Client: How does a binder grip a surface crowded with both kinds of charge, with little greasy area between them? The target is the molybdopterin synthase sulfur carrier subunit from the TACK group, and the binder is a nanobody, each numbered sequentially along its chain.

Target: MEVRVRAFATLSGLLGGELVVQLPEGSTVRDLLEQLASRLGRAFREAIFDEEGCLARYVKIMVNGRDIDFLSGLDTRLEDGDEVFLFPPVGGGR

Starting nanobody: EVQLVESGGGVVQPGGSLRLSCVASRIGYPIFAIAWYRQTPGNQRDWLATIFSDGSTNYADSVKGRFTVSRDNAKNTVYLQMNSLRPEDTALYYCRDPLTGYWGQGTLVTVSS

Backbone model:
């Protein structure tokens, strides 16, 4: 299946705009992040995950416009054609 | 589902060394990251170190220079090499898959003379 990934702010340079990712059927948001970290390397991993390896607290992830905190979190199942948005810590401060 | 099994705990004298093992399995692909934590009675679990699938590592300041994490992907095993052990390192040691939140059962390390 295919999902479209967009990142905002500091992450957008890492993805080069929109990135199309091929995933096995039944893949989750967790599976997507693991594949992106493998493809994009250390800069992506450090932007999305904290030093312990957990999802960083300021990162927001949306699937089709809905925050995964209102779905199943990292276990949210993806479907073909889904749009996934990655927001780094809101640069609303500084 | 991830299964995590710690081993290698035991009793050791101050200044000694011990190597802990965490066998981690997820059928179909390698585990992205494994982290080590420890817990003393009455306290929360403290993060110690993390190793990622690309071999990169992060350490808590409290253990830098004394603890080293490594992995052997052929055996699906992550190691925590603990050197220059102190009585305050006495704790129950856990490995964790931080993305799933799953914990192992823990292995006890006792540092005493």
């Amino acid at each position: 299946m295919e999902v479209r990934v967009r990142a905002f702010a500091t992450l957008s340079g890492l993805l080069g705009g929109e990135l199309v990712v091929q995933l096995p059927e039944g893949s989750t948001v967790r599976d997507l992040l693991e594949q992106l970290a493998s493809r994009l390397g250390r800069a992506f991993r450090e932007a999305i995950f904290d030093e312990e390896g957990c999802l960083a607290r300021y990162v927001k992830i949306m699937v089709n416009g809905r925050d995964i905190d209102f779905l199943s979190g990292l276990d949210t199942r993806l479907e073909d054609g889904d749009e996934v948005f990655l927001f780094p810590p809101v640069g609303g401060g500084r | 589902e991830v299964q995590l099994v710690e081993s290698g705990g035991g009793v050791v004298q101050p200044g000694g060394s011990l190597r802990l093992s965490c066998v981690a399995s997820r059928i179909g692909y390698p585990i992205f990251a494994i982290a080590w934590y420890r817990q003393t009675p009455g306290n929360q679990r403290d993060w110690l170190a993390t190793i990622f699938s690309d071999g990169s590592t992060n350490y808590a300041d409290s253990v830098k220079g004394r603890f080293t994490v490594s992995r052997d992907n052929a055996k699906n095993t992550v190691y925590l090499q603990m050197n220059s052990l102190r009585p305050e390192d006495t704790a129950l040691y856990y490995c964790r898959d931080p993305l799933t939140g799953y914990w192992g059962q823990g292995t006890l390390v006792t540092v005493s003379s």

Consultant: It has to pair charges while covering what nonpolar surface there is. The target presents helical Arg30, Asp31, Glu34 and Arg45 beside an acidic loop running from Phe49 to Cys54. All structures and binding changes here are model predictions, not observations.

Client: The starting nanobody is our first reference. Its CDR1 Arg26 pairs with target Glu34 but lies near target Arg30, while its Phe32 rests on target Glu34, Ala37, Arg45 and Phe49. Rate R26S/F32V as positive, negative or null for affinity.

Consultant: Negative, the model predicts, with no dependable pose. Losing the salt bridge or the ring's broad coverage could be responsible.

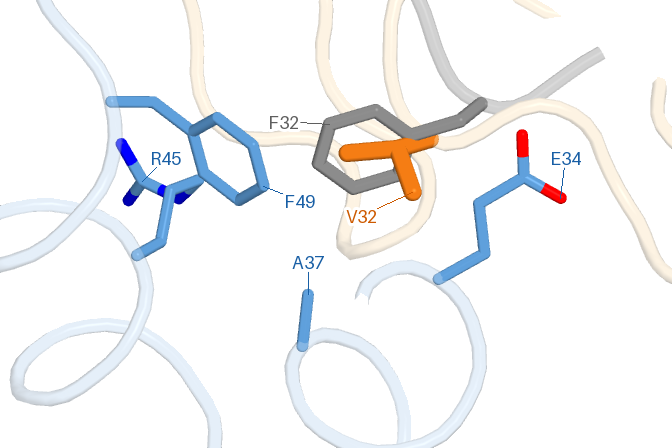
F32V beside target Glu34, Ala37, Arg45 and Phe49, with the old side chain gray, the new one orange and target residues blue. Only one of the repeated predictions is pictured each time, with dashes for its possible hydrogen bonds; some don't hold up in repeat predictions, and the text doesn't count them.

Client: Leu99 in CDR3 lies against target Arg30, Glu34 and Phe49, its backbone hydrogen-bonding to Arg30. True or false: L99E makes a weaker binder.

Consultant: False; predicted binding barely shifts, so the reference stands. The nanobody docks differently, though, with Glu99 against target Val90, so this is no evidence that the original niche accepts a charge.

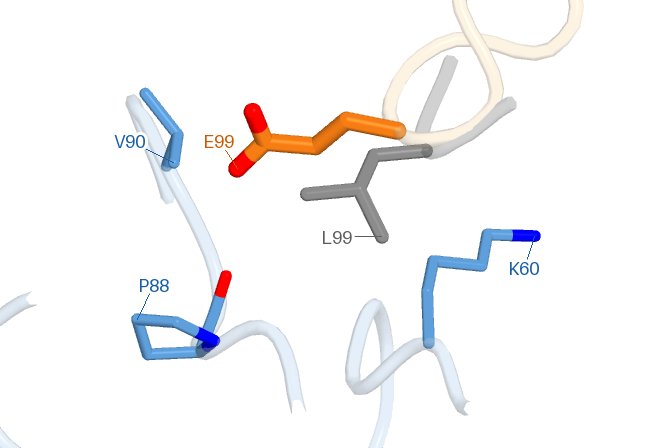
L99E near target Lys60, Pro88 and Val90, with the old binder laid onto the new pose.

Client: Neighboring Thr100 touches target Arg30. Is T100H deleterious to binding?

Consultant: No, it is predicted to be neutral. Histidine makes the same contact and apparently adds nothing, so threonine stays.

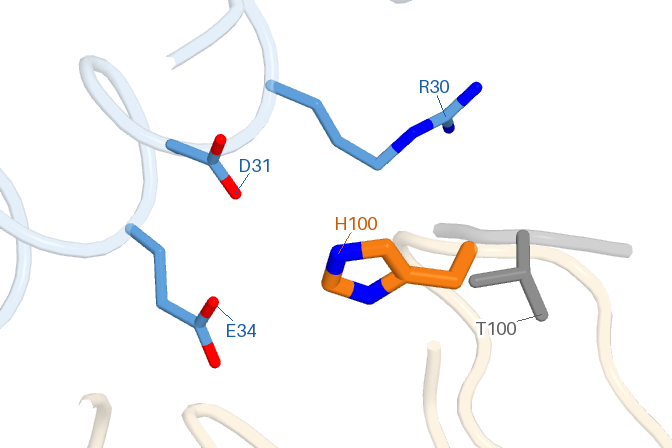
T100H beside target Arg30, Asp31 and Glu34.

Client: Back to Leu99, in its niche by target Phe49. Does L99V represent an improvement?

Consultant: No, a large predicted regression, without a reliable pose. Valine is shorter and branches next to the backbone, so it probably cannot fill the space leucine reaches.

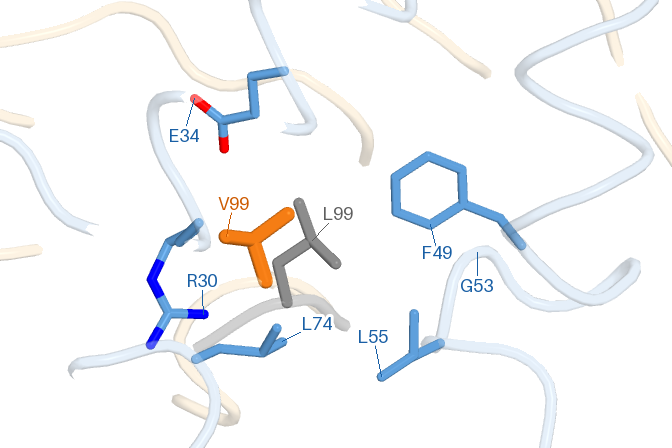
L99V laid onto the earlier pose, near target Arg30, Glu34 and Phe49.

Client: Give me a call on L99W, at that same niche: keep, cut or indifferent?

Consultant: Cut; computed binding worsens and the docking is uncertain. The indole may be too bulky to fit there.

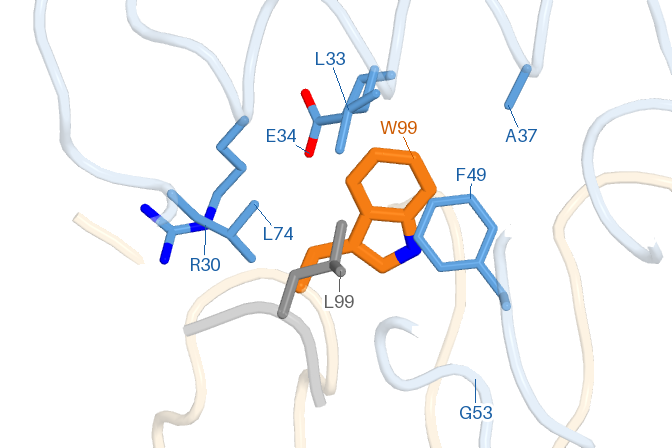
L99W among target Arg30, Leu33, Glu34 and Phe49.

Client: Asp54 in CDR2 forms a salt bridge with target Arg45, and CDR3's Arg96 grazes target Cys54. Does D54Y/R96F weaken the interaction?

Consultant: Yes, it is predicted to weaken it greatly, and no convincing pose emerges. Breaking the salt bridge is a plausible cause, but either substitution could contribute.

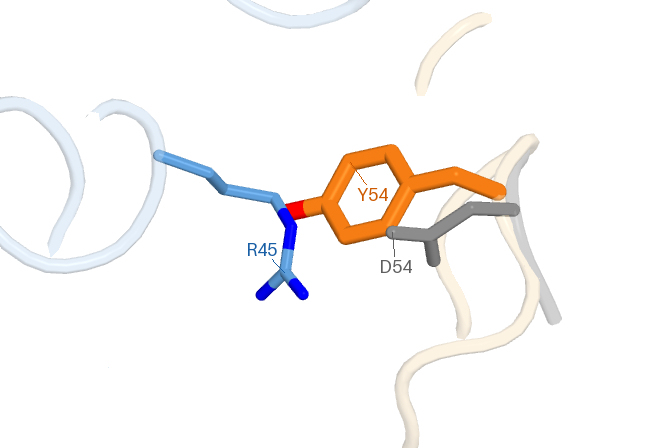
D54Y laid onto the earlier pose, beside target Arg45.

Client: Ser56 in CDR2 hydrogen-bonds to target Arg45. How do you rate S56G for affinity?

Consultant: Positive, most likely, and it becomes the reference. Gly56 only brushes Arg45, but the binder's Asp54 now nestles against that arginine, while its Tyr37 stops packing on target Glu52. Glycine may let the loop settle around the salt bridge.

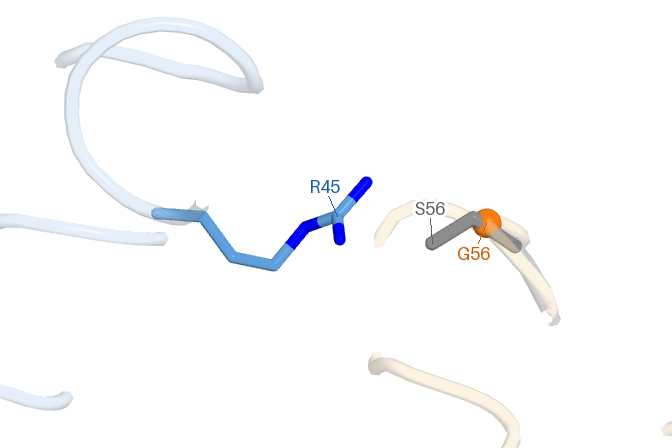
S56G beside target Arg45.

Client: In CDR2, Phe52 covers target Arg45 and Gly53, and Asn58 touches target Glu51, hydrogen-bonding to its backbone. True or false: F52W/N58H makes a weaker binder.

Consultant: False; modelled binding hardly moves, and neither is adopted. Trp52 covers the same residues. His58 keeps the contact but loses the hydrogen bond, which the binder's Thr50 picks up, perhaps making an even trade.

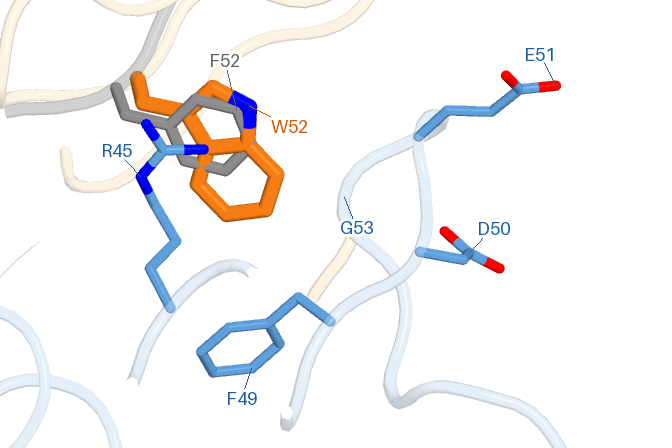
F52W near target Arg45, Phe49, Glu51 and Gly53.

Client: CDR1's Tyr29 touches target Pro24 and Asp31, Phe52 and Asp54 meet target Arg45, and CDR3's Pro98 sits on target Glu52, Gly53 and Cys54. Is Y29L/F52H/D54Q/P98W deleterious?

Consultant: Yes, severely so in the prediction, leaving no trustworthy pose. Glutamine gives up the charge pairing and tryptophan may crowd the target's loop, but the effects cannot be separated.

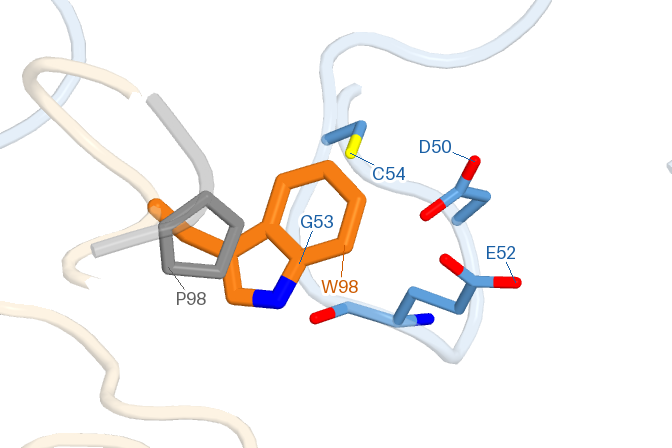
P98W laid onto the earlier pose, near target Asp50, Glu52, Gly53 and Cys54.

Client: Asn58 holds target Glu51, and Leu99 now touches target Cys54 as well as its usual partners. Is N58H/L99M an improvement?

Consultant: No, a predicted regression. The nanobody relocates: His58 meets target Asn64 and Gly65 and hydrogen-bonds to target Glu83, while Met99 lies on target Phe87 and Val90. These contacts don't explain why it moves.

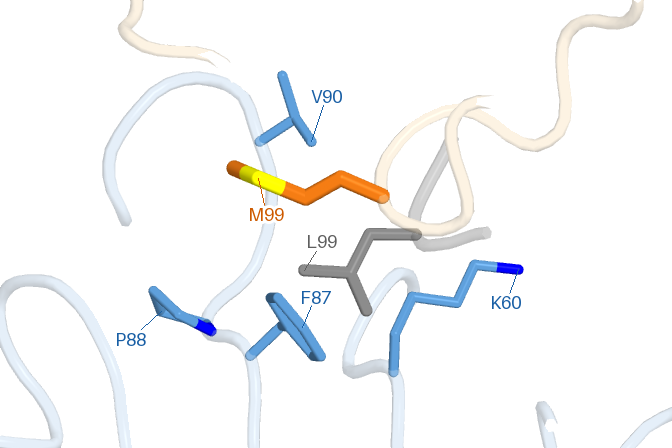
L99M near target Lys60, Phe87, Pro88 and Val90, with the old binder laid onto the new pose.

Client: And L99M alone, replacing the leucine by target Arg30 and Phe49: keep, cut or indifferent?

Consultant: Indifferent; predicted binding is flat, so leucine stays. Met99 preserves the backbone hydrogen bond and reaches target Leu33 but not Cys54, while the binder's Pro98 loses touch with target Glu52. A flexible, greasy chain of similar size seems to fit comparably.

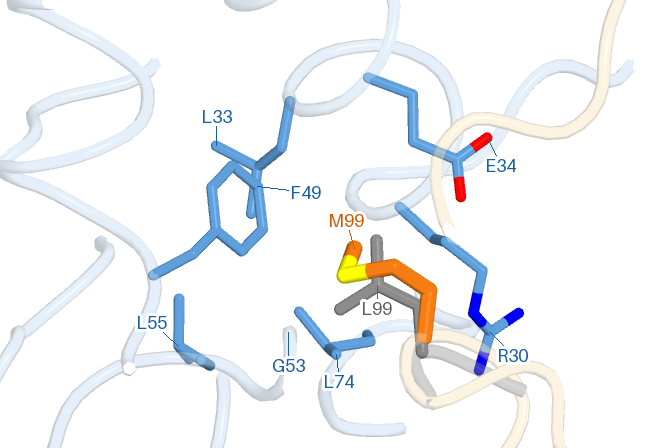
L99M among target Arg30, Leu33, Glu34 and Phe49.

Client: Tyr29 touches target Pro24 and Asp31, CDR1's Ala35 skims target Glu52, Pro98 rests on the acidic loop, and Thr100 meets target Arg30. Does Y29H/A35R/P98L/T100Y weaken the interaction?

Consultant: Yes, the model expects a sharp weakening and finds no firm pose. Larger side chains at binder positions 35 and 98 might push the target's loop away, though no single cause is established.

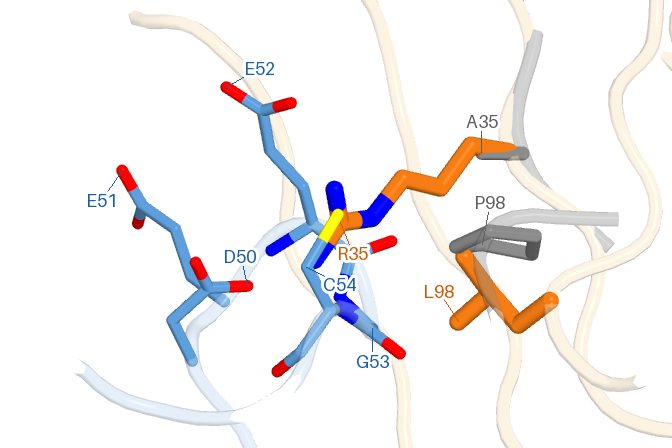
P98L and A35R laid onto the earlier pose, near target Glu51, Glu52, Gly53 and Cys54.

Client: Tyr29 lies by target Asp31, Phe52 by target Arg45, Asn58 by target Glu51 and Leu99 by target Phe49. Rate Y29R/F52W/N58H/L99M for affinity.

Consultant: Positive, by the prediction, and all four enter the reference. Arg29 forms a salt bridge with target Asp31, Trp52 extends to target Glu51 alongside His58, and Met99 occupies the original niche. The binder's Tyr37 packs on target Glu52 again, and its Thr50 bonds to the Glu51 backbone. The new charge pair is an attractive explanation, since the other substitutions brought no gain earlier, but Y29R is never tried alone.

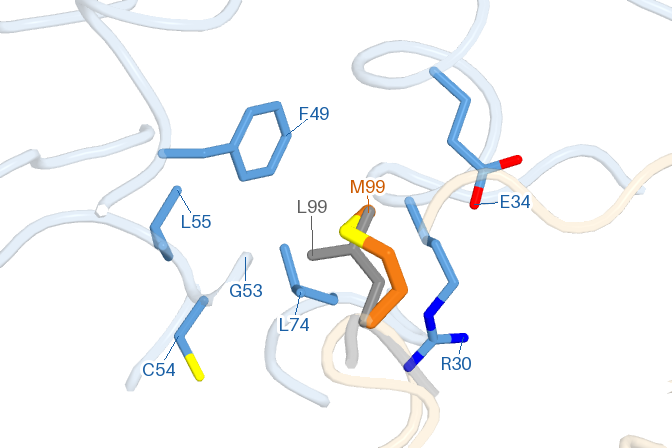
L99M among target Arg30, Glu34, Phe49 and Cys54.

Client: Ile31 in CDR1 has no persistent target contact. True or false: I31V makes a weaker binder.

Consultant: False; computed binding is much the same, and the reference is unchanged. Valine also stays clear of the target.

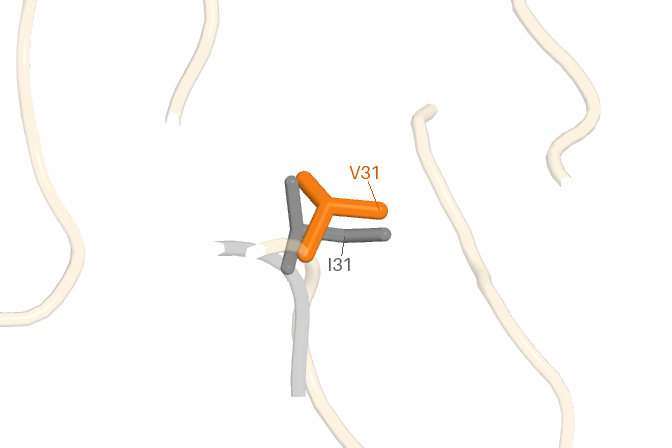
I31V, with no target residue close enough to draw.

Client: Ser53 in CDR2, like Ile31, makes no lasting target contact. Is I31V/S53T deleterious?

Consultant: No; it is predicted to be advantageous and becomes the reference. Neither new residue engages the target, and the binder's Arg26 loses its salt bridge to target Glu34, so contacts don't explain the gain. Since I31V alone is neutral, S53T presumably matters, alone or with it, perhaps by shaping the loop.

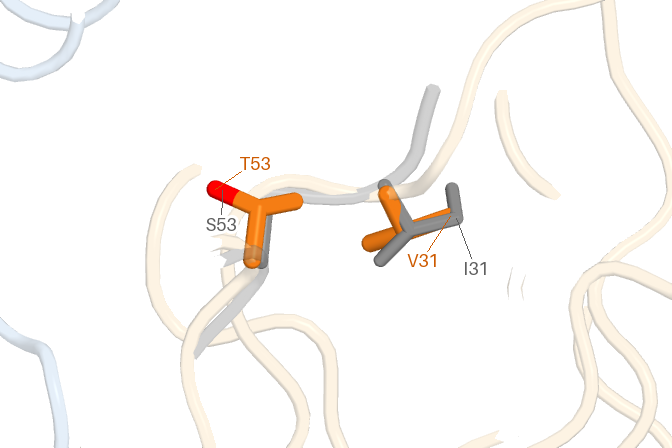
I31V and S53T, with no target residue close enough to draw.

Client: Asp54 now pairs with target Arg42 and Arg45. Gly55 and Gly56 lightly touch that arginine patch, and Arg96 grazes target Cys54. Is D54E/G55Y/G56L/R96K an improvement?

Consultant: No, a steep predicted regression, with the pose unresolved. Glutamate keeps the charge, so its extra length or the loss of the flexible glycines may disturb the turn, and R96K cannot be excluded.

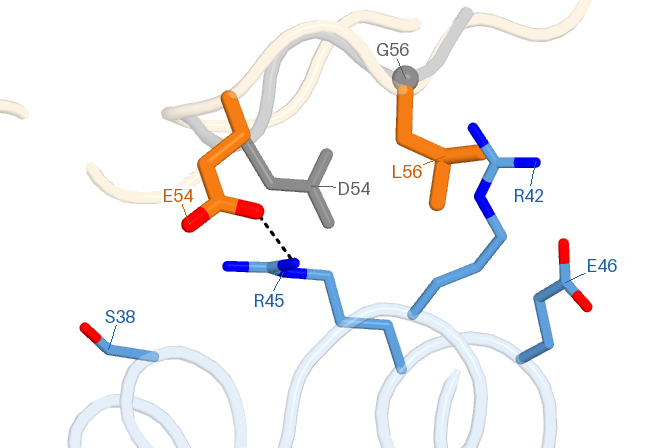
D54E and G56L near target Ser38, Arg42, Arg45 and Glu46.

Client: Which design comes out best?

Consultant: The one carrying Y29R/I31V/F52W/S53T/S56G/N58H/L99M. It is predicted to bind far better than the start, with a confidently modelled interface.

Final nanobody: EVQLVESGGGVVQPGGSLRLSCVASRIGRPVFAIAWYRQTPGNQRDWLATIWTDGGTHYADSVKGRFTVSRDNAKNTVYLQMNSLRPEDTALYYCRDPMTGYWGQGTLVTVSS

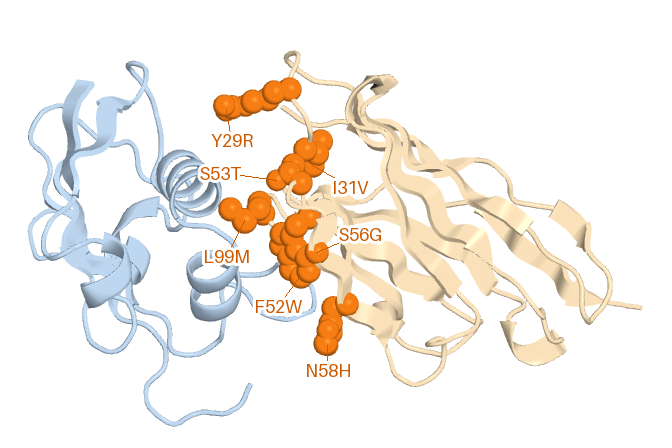
The whole final complex, with the target pale blue, the binder pale orange and side chains differing from the start as orange spheres.

Client: So what does this target want from a binder?

Consultant: The predictions favor matched charges: binder Arg29 facing target Asp31, and binder Asp54 facing target Arg42 and Arg45, with glycine at binder position 56. They favor aromatic cover, from Phe32 over target Ala37 and Phe49 and from Trp52 or Phe52 over target Arg45. The target's acidic loop is held by the binder's Trp47, His58 and compact Pro98, with hydrogen bonds from its Tyr37 and Thr50. Binder position 99 suits leucine or methionine against target Phe49, its backbone bonded to target Arg30.

Avoid valine or tryptophan at position 99. Be wary of shrinking Phe32, replacing Asp54 or Pro98, or adding bulk to the CDR2 glycines, although that evidence comes only from combined substitutions.